# Designing a minibinder against a Spirochaetota ferredoxin

A lone tyrosine, set on a strand beside a mostly helical surface, is the most distinctive residue of this site on a ferredoxin from Spirochaetota. The binder is a 71-residue minibinder.

Target sequence: MRFTPVAAPNASFTKPAVSPARILYIDLLAIDLSSCARCVPTAGQLESAMKLLKPVAEALGIGFDYRPRVLKSAAQALEAGLLSSPTIRLNGRDIAGELRESVCETCGDLIGSTGSVDCREWVYRGETYCTAPLPLIVEAIMDAMVHLDERPPLAVPRLESLPENLRMFFEAKRNSTEEKGCC

Starting binder sequence: SEEERRRRRKRRQKAILRDLARKVVDKVFELMDRADRDDDDDDDDDFASSEEFQSFIKEFAKRLKAAQKAA

Backbone model:
């Protein structure tokens, strides 16, 4: 006597789950990437790290998907979950463990005022940097590649409110744009 | 158990890869520090493209593949 189960067509409760490709998503989020003395060099260091590590990624069967974004409004910053500029995320996970900031004069120049704008500082091996140091980024990318299968892409929740310095930046930027829009 | 053996293999692979990652980071620091001291290095976009670094990375990629197979 044999079991012949009629195929239950059933909805598998199995999660669809397998990521179809081995990709590391590399997000750079900033309020400016053209003239900011903090954000531009950090973007350069990130690009250097990806170039340095490309052969390692290939050996592991991992592709980099680099997604730089300039957030031009408070709404965009809220949607992206931006807490500090610049931010680097690997599969949605911020590479810095601690949020630190200091005055960023060149970002203040973007809004044409004496208003204080803060940019991210970076802590690596007990020291603080104004630009994300290349070794910090290289170490973070290597760690993400080693743990890629355990760290699938994570959606970053939108914010309900921005940190005060970003709120003030975008508010001042909006007011500046309204003055210039007089033509 | 099979799950426990799989966990142990993954831990060993991670330890090997972490050690190699540290060596890559140390090499990056070494080459950056040397470039800052030596004005004789004329490569302009240079550090990532240098023959020395490319050779180092190729060797590490080989060791990485071997480490994955051995685990």
């Amino acid at each position: 006597m044999r079991f012949t189960p009629v195929a239950a067509p059933n909805a598998s409760f199995t999660k669809p789950a397998v990521s179809p490709a081995r990709i590391l998503y590399i997000d750079l989020l900033a309020i400016d990437l053209s003239s900011c003395a903090r954000c531009v060099p950090t973007a350069g260091q990130l690009e250097s790290a990806m170039k340095l590590l490309k052969p390692v990624a290939e050996a592991l069967g991992i592709g980099f998907d680099y997604r730089p974004r300039v957030l031009k409004s408070a709404a965009q910053a809220l949607e992206a979950g931006l807490l500090s500029s610049p931010t680097i995320r690997l599969n949605g996970r911020d590479i810095a463990g601690e949020l630190r900031e200091s005055v960023c004069e060149t970002c203040g120049d973007l809004i044409g005022s004496t208003g204080s704008v803060d940019c991210r500082e970076w802590v690596y091996r007990g020291e603080t940097y104004c630009t994300a140091p290349l070794p910090l980024i290289v170490e973070a990318i290597m760690d993400a590649m080693v743990h890629l299968d355990e760290r699938p892409p994570l959606a970053v929740p939108r914010l309900e409110s921005l940190p005060e310095n970003l709120r003030m930046f975008f508010e001042a930027k909006r007011n500046s744009t309204e003055e210039k829009g007089c033509c | 158990s099979e799950e426990e053996r799989r966990r142990r293999r993954k831990r060993r692979q991670k330890a090997i890869l972490r050690d190699l990652a540290r060596k890559v980071v140390d090499k990056v620091f070494e080459l950056m520090d040397r470039a800052d001291r030596d004005d004789d290095d004329d490569d302009d976009d240079d550090f990532a493209s240098s023959e020395e670094f490319q050779s180092f990375i190729k060797e590490f990629a080989k060791r990485l593949k071997a480490a994955q197979k051995a685990a």

Every structure and change in binding described here is computed, not measured. Each variant is made from the running best and compared with it, beginning with the starting design.

## 1. F29N and F47I

The binder receives F29N and F47I, and the predicted outcome is improved binding. The starting design cannot be placed reliably on the target. Now binder Asn29, in helix 1, hydrogen bonds to target Tyr124 and rests on Pro135, while binder Ile47, in helix 2, only grazes target Leu52. An amide offers the tyrosine a polar partner that phenylalanine cannot, though the mutations are not separated here. Both are carried forward.

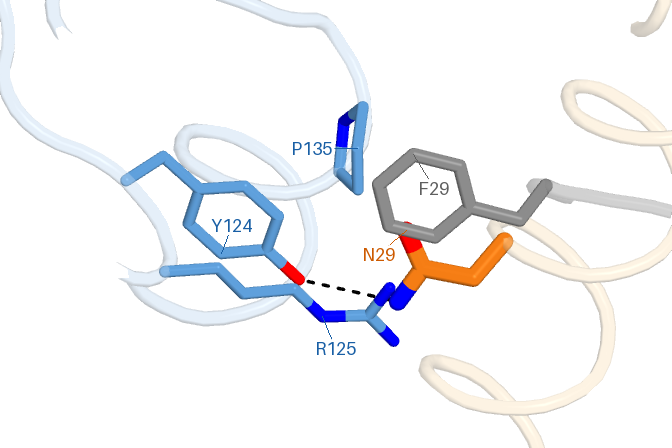
F29N near target Tyr124, Arg125 and Pro135, with the old side chain gray, the new one orange and target residues blue. Throughout, dashed lines are the polar contacts of just the one model drawn; some don't hold up in repeat predictions, and the text doesn't count them.

## 2. S49Q

Variant S49Q is predicted to bind about as well as the running best. Binder Ser49, in helix 2, hydrogen bonds to target Lys51, whereas the longer glutamine hardly meets it. That bond seems to contribute little in this design. Serine stays.

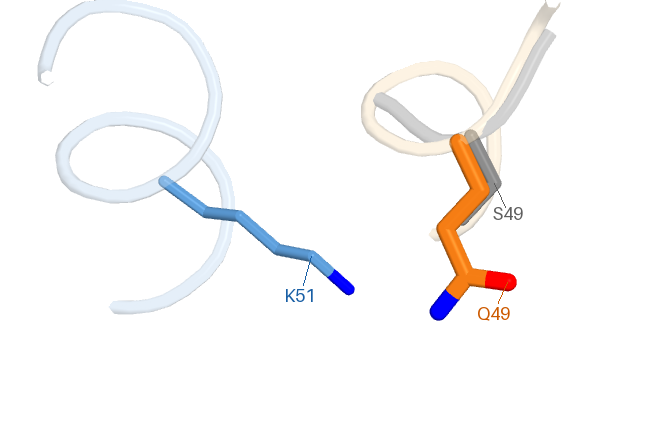
S49Q beside target Lys51.

## 3. V25H and F53M

The variant with V25H and F53M loses predicted affinity. In the running best, binder Val25 in helix 1 lies against target Val138 and Glu139, and binder Phe53 in helix 3 against target Leu52. The variant has no dependable placement. A larger, polar histidine may fit the valine's space poorly, but this pair alone cannot show which mutation is responsible. The pair is dropped.

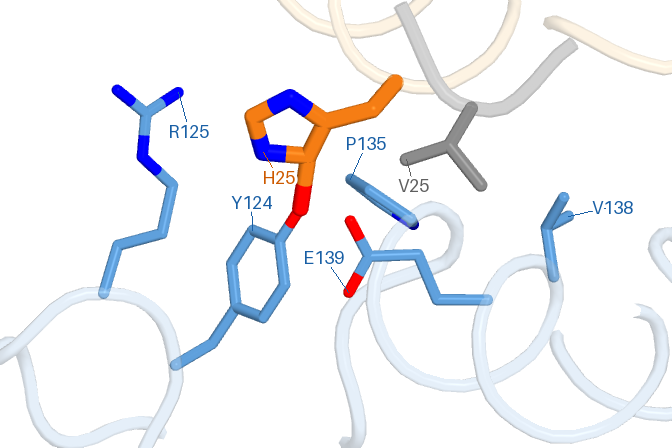
V25H with target Tyr124, Pro135, Val138 and Glu139.

## 4. A21Y and V25Y

Carrying A21Y and V25Y, the binder is expected to attach far less firmly. Binder Ala21 sits on target Met142, one helical turn from where binder Val25 meets target Val138 and Glu139. With tyrosine at both positions, no convincing complex emerges. The rings probably prevent helix 1 from lying close to the target, and neither is kept.

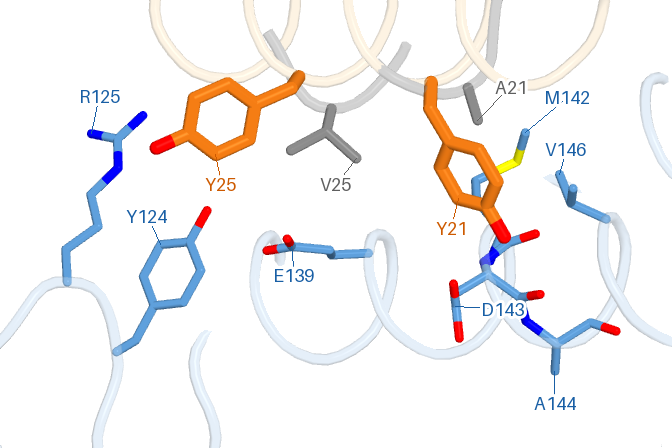
A21Y and V25Y laid onto the earlier design's pose, near target Tyr124, Glu139, Met142 and Asp143.

## 5. A21G and A48Y

Against the running best, the variant with A21G and A48Y ranks lower for predicted binding. Binder Gly21 nearly loses touch with target Met142. In helix 2, binder Ala48 contacts target Lys51 and Leu52, while its tyrosine replacement contacts Leu52 and Leu134. The cost could come from the missing methyl group, glycine's weak helix preference or the tyrosine's bulk. Both alanines stay.

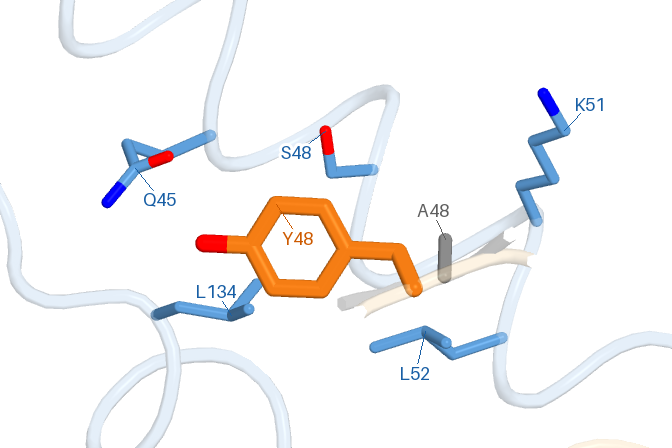
A48Y among target Ser48, Lys51, Leu52 and Leu134.

## 6. S49E and L64I

With S49E and L64I introduced, computed binding is essentially unchanged. Binder Glu49 replaces serine's hydrogen bond to target Lys51 with a salt bridge. In helix 3, binder Ile64 keeps leucine's contacts with target Ala59 and Leu60 and adds Val56. These apparent gains bring no net benefit, perhaps partly because water competes for surface charges. Neither mutation is adopted.

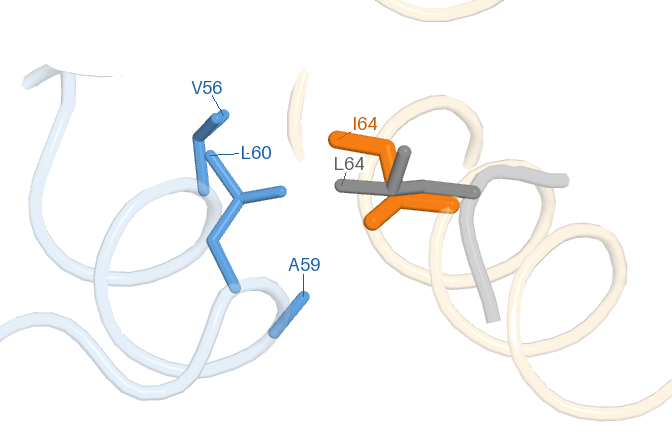
L64I with target Val56, Ala59 and Leu60.

## 7. F53M

Variant F53M is modelled as an improved binder. Binder Met53 leans on target Leu52, as phenylalanine does. Elsewhere, binder Asp33 gains a salt bridge to target Arg125, binder Ile57 reaches target Leu52, and binder Ala48 trades target Lys51 for Ser48. Flexible methionine may let the helices settle more comfortably than a rigid ring allows. The result also points to V25H as the liability in variant 3. F53M joins the running best.

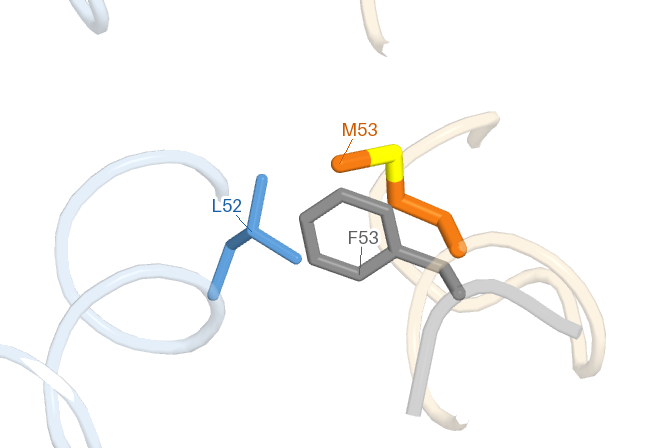
F53M beside target Leu52.

## 8. V25I

The V25I variant loses affinity in the prediction. Either side chain at binder position 25 touches target Glu139, but binder Val28 now parts from target Val138, and binder Ile57 from target Val56. Even one extra carbon may be enough to shift the neighbouring packing. Valine stays.

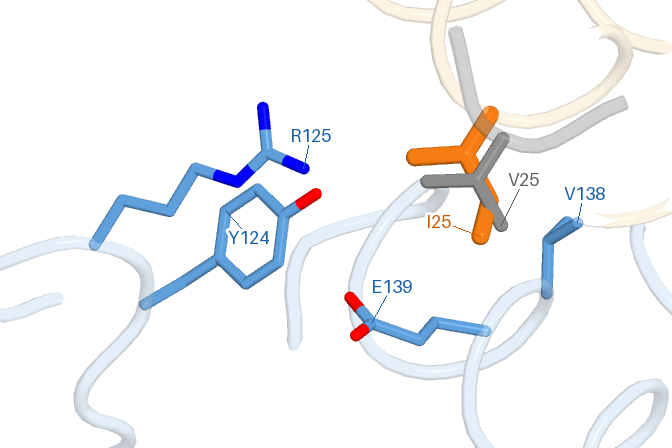
V25I with target Tyr124, Arg125, Val138 and Glu139.

## 9. V25I and D44A

With V25I and D44A, the binder is expected to hold about as firmly as the running best. Binder Ile25 again touches target Glu139. In helix 2, binder Asp44 has no lasting contact, whereas Ala44 rests on target Gln45 and Leu134. Binder Asp45 gains a backbone hydrogen bond with target Ser48 and a salt bridge to Lys51, while binder Ala48 leaves target Leu52. Comparison with variant 8 suggests that D44A offsets the cost of V25I. The running best is unchanged.

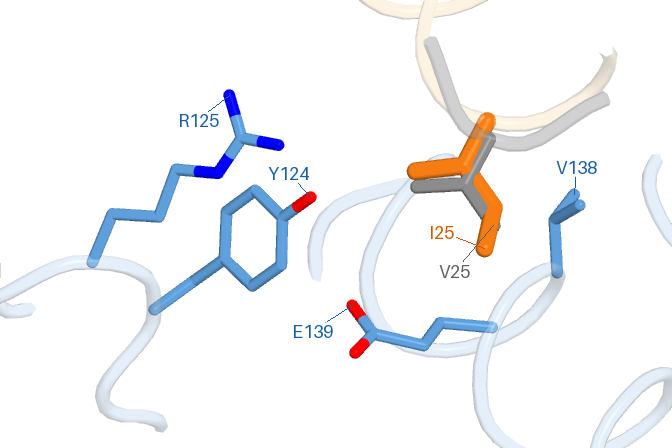
V25I near target Val138 and Glu139, with Tyr124 and Arg125 also drawn.

## 10. A21L, D44A and I47L

The variant combining A21L, D44A and I47L falls below the running best in predicted binding. Binder Leu21 extends from target Met142 to Asp143, and binder Ala44 reaches target Leu134, which binder position 47 only brushes before and after. Binder Asn29 loses its packing against target Tyr124, binder Asp33 its bridge to target Arg125, and binder Ala48 its contact with target Leu52. Bulk at position 21 may displace helix 1, although that mutation is not isolated. The set is discarded.

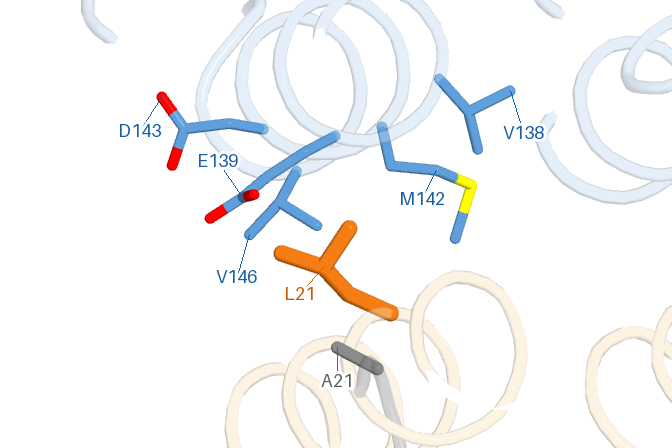
A21L with target Glu139, Met142, Asp143 and Val146.

## 11. K14R, D44A and A48V

The binder takes on K14R, D44A and A48V, and the computed result is better binding. In helix 1, binder Arg14 keeps lysine's contacts with target Val146 and His147 and its salt bridge to Glu150, and also packs against that glutamate. Binder Ala44 meets target Gln45 and Leu134. Binder Val48 retains target Ser48 and Leu52 and adds Lys51 and Leu134.

Nearby, binder Met32 reaches target Leu134, and target Lys51 gains a salt bridge from binder Asp45 and a hydrogen bond from binder Ser49. Compact nonpolar side chains plausibly fill the space around the target's leucines without crowding it. No single mutation can claim the gain, and all three are carried forward.

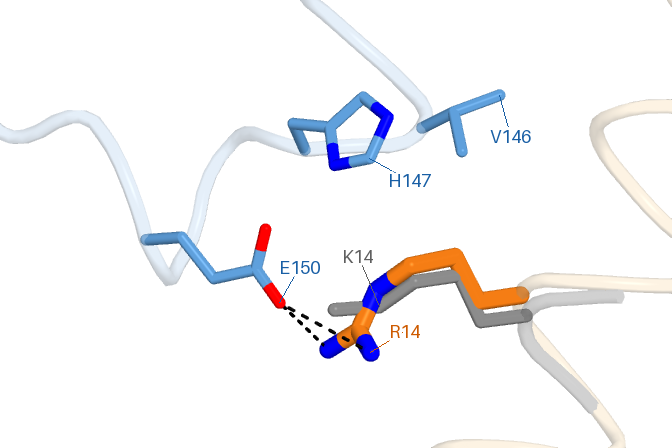
K14R with target Val146, His147 and Glu150.

## 12. V25K and A61G

The variant with V25K and A61G is modelled as a severely compromised binder. Beforehand, binder Val25 covers target Val138 and Glu139, and binder Ala61 in helix 3 sits on target Pro55. Afterwards, the binder's position is uncertain. Despite the nearby glutamate, lysine may be too long and too costly to bury, and glycine may loosen helix 3. Neither is kept.

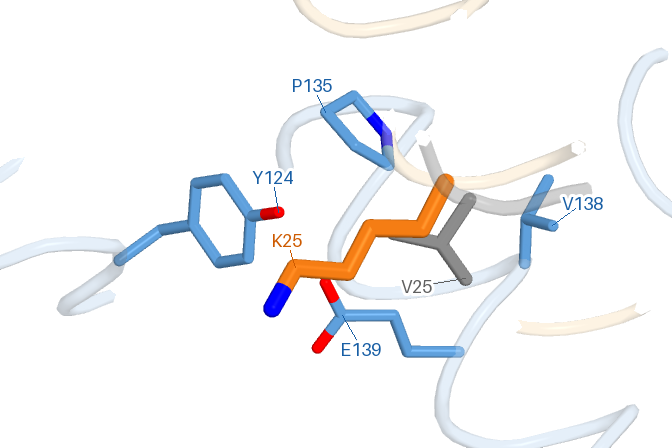
V25K with target Tyr124, Pro135, Val138 and Glu139.

## 13. V28Y, A44P and K65F

The variant with V28Y, A44P and K65F suffers a large loss of predicted affinity. In the running best, binder Val28 in helix 1 nestles among target Leu134, Pro135 and Val138. Binder Ala44 meets target Gln45 and Leu134, and binder Lys65 in helix 3 meets target Ala59. The variant gives no reliable complex to compare. Crowding by tyrosine and distortion of helix 2 by proline are both plausible, and all three mutations are dropped.

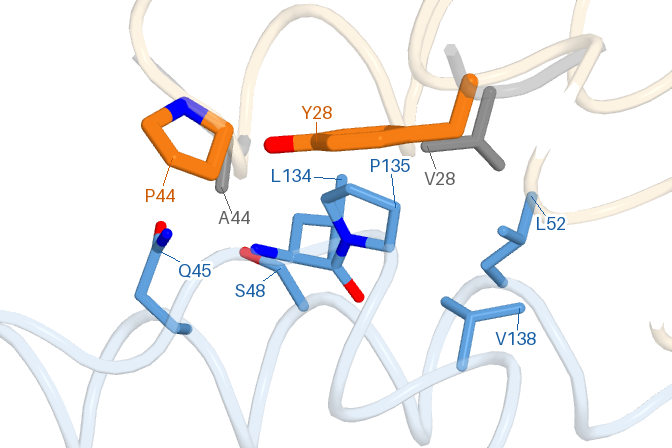
V28Y and A44P laid onto the earlier design's pose, near target Gln45, Leu134, Pro135 and Val138.

## 14. I57L

Carrying I57L, the binder is predicted to attach much more weakly. Binder Ile57, in helix 3, spans target Leu52 and Pro55, while leucine reaches only Leu52. Binder Met32 also loses target Pro135. The side chains are isomers, so the position of the branch seems to matter, though these modest contact changes do not fully explain so large a drop. Isoleucine stays.

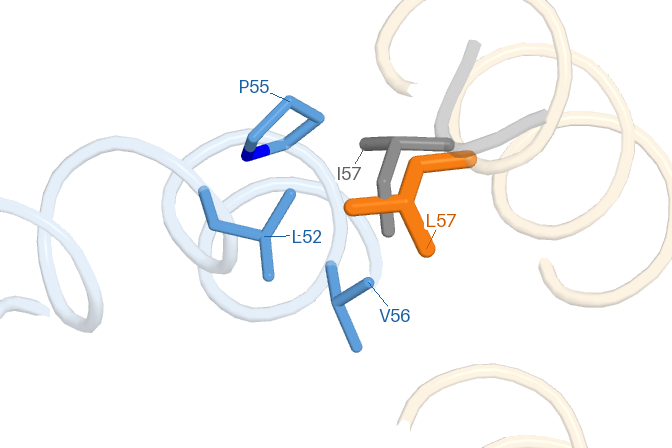
I57L with target Leu52, Pro55 and Val56.

## 15. D42L

Compared with the running best, D42L ranks about equally for computed binding. Binder position 42 lies in a loop, where neither aspartate nor leucine makes lasting contact with the target. The hydrophobic side chain presumably has nothing to cover, and it is not adopted.

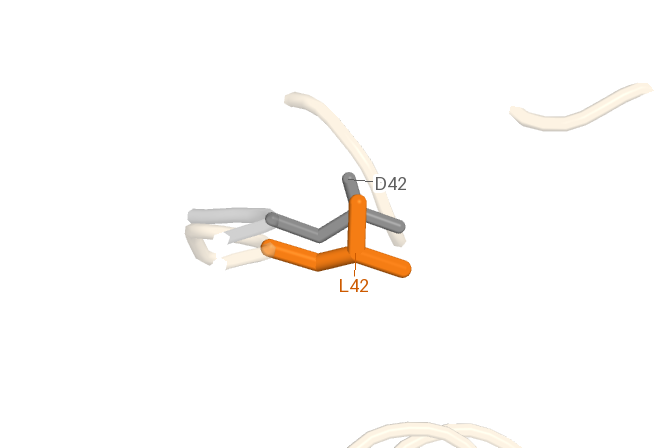
D42L, with no target residue close enough to be drawn.

## 16. D45V

When D45V is introduced, predicted binding declines. Binder Asp45, in helix 2, has a backbone hydrogen bond with target Ser48 and a salt bridge to Lys51, and valine makes neither. Binder Ala44 also leaves target Leu134, and binder Ser49 loses its bond to target Lys51. The aspartate appears to hold this stretch of helix in place, and it is retained.

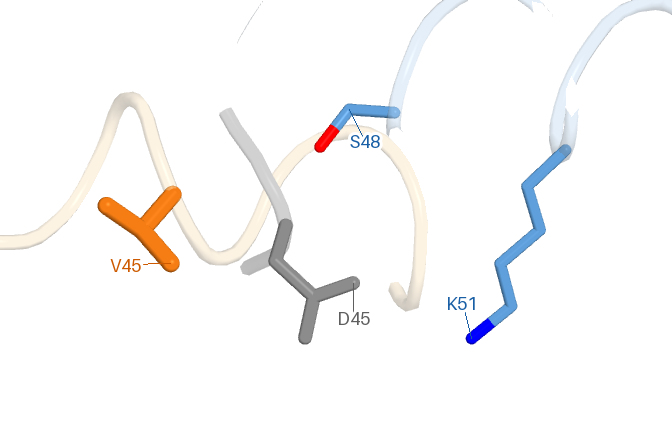
D45V with target Ser48 and Lys51.

## 17. N29F and Q68R

The variant with N29F and Q68R is predicted to be a far poorer binder. Binder Phe29 lies against target Tyr124, Arg125 and Pro135 but lacks asparagine's hydrogen bond to the tyrosine, and binder Asp33 loses its bridge to target Arg125. In helix 3, binder Gln68 only skims target Ala59 and Leu60. Arginine there bonds to the Ala59 backbone and rests on Leu60, but approaches the like charge of target Arg22. Neither mutation is kept.

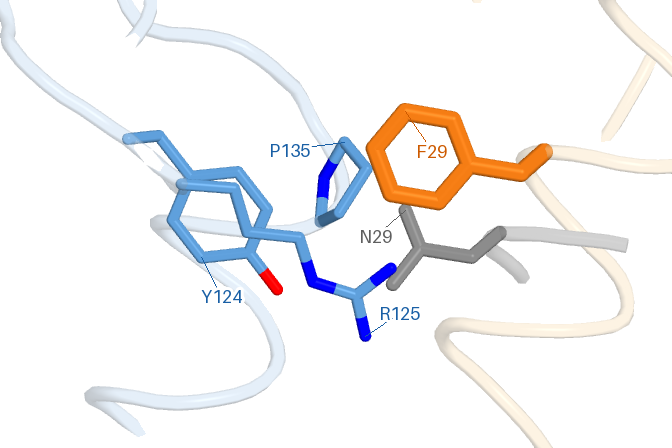
N29F with target Tyr124, Arg125 and Pro135.

## 18. Q68R

The Q68R variant roughly keeps its predicted affinity. Binder Arg68 makes the same contacts as in variant 17, and binder Asn29 loses its packing against target Tyr124. Repulsion from target Arg22 may cancel what the arginine gains. This implicates N29F in the previous drop, probably through the lost polar contacts. Glutamine stays.

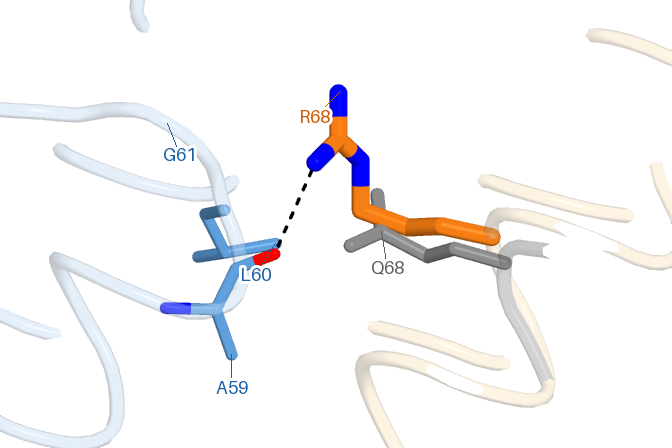
Q68R with target Ala59, Leu60 and Gly61.

## What this target wants from a binder

The overall best is variant 11, which carries K14R, F29N, D44A, F47I, A48V and F53M. It is predicted to bind far better than the start, with a confidently modelled interface.

Final binder sequence: SEEERRRRRKRRQRAILRDLARKVVDKVNELMDRADRDDDDDDADDIVSSEEMQSFIKEFAKRLKAAQKAA

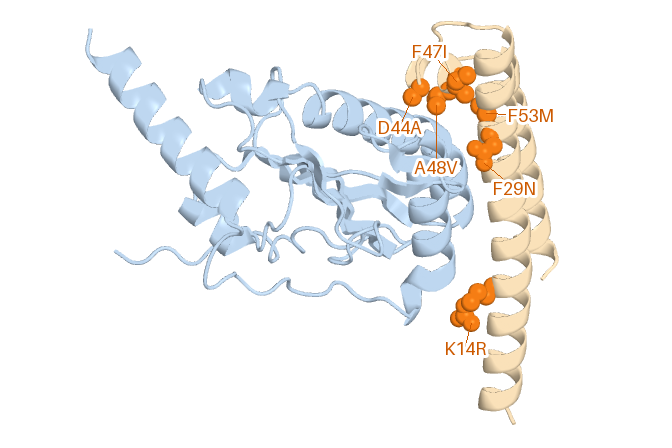
The whole final complex, with the target pale blue, the binder pale orange and side chains that differ from the start as orange spheres.

On binder helix 1, the predictions favor compact Ala21, Val25 and Val28 against the target surface from Leu134 to Met142, flanked by hydrophobic binder Leu17 and Met32. Polar partners lie toward either end: binder Arg14 pairs with target Glu150, binder Asn29 with target Tyr124, and binder Asp33 with target Arg125.

On helix 2, they favor nonpolar binder Ala44, Ile47 and Val48 around target Leu134, with acidic binder Asp45 facing target Lys51. On helix 3, flexible binder Met53 and branched Ile57 cover target Leu52, while binder Phe60, Ala61, Leu64 and Lys65 follow the target from Pro55 to Leu60.

The predictions disfavor larger side chains at binder position 25, phenylalanine at 29, valine at 45 and leucine at 57. Bulk at 21 or 28 and helical glycine or proline also look risky, though they appear only in combinations. The mutations tried at 42, 49, 64 and 68 bring no predicted gain, so an added contact is not sufficient reason to keep a change.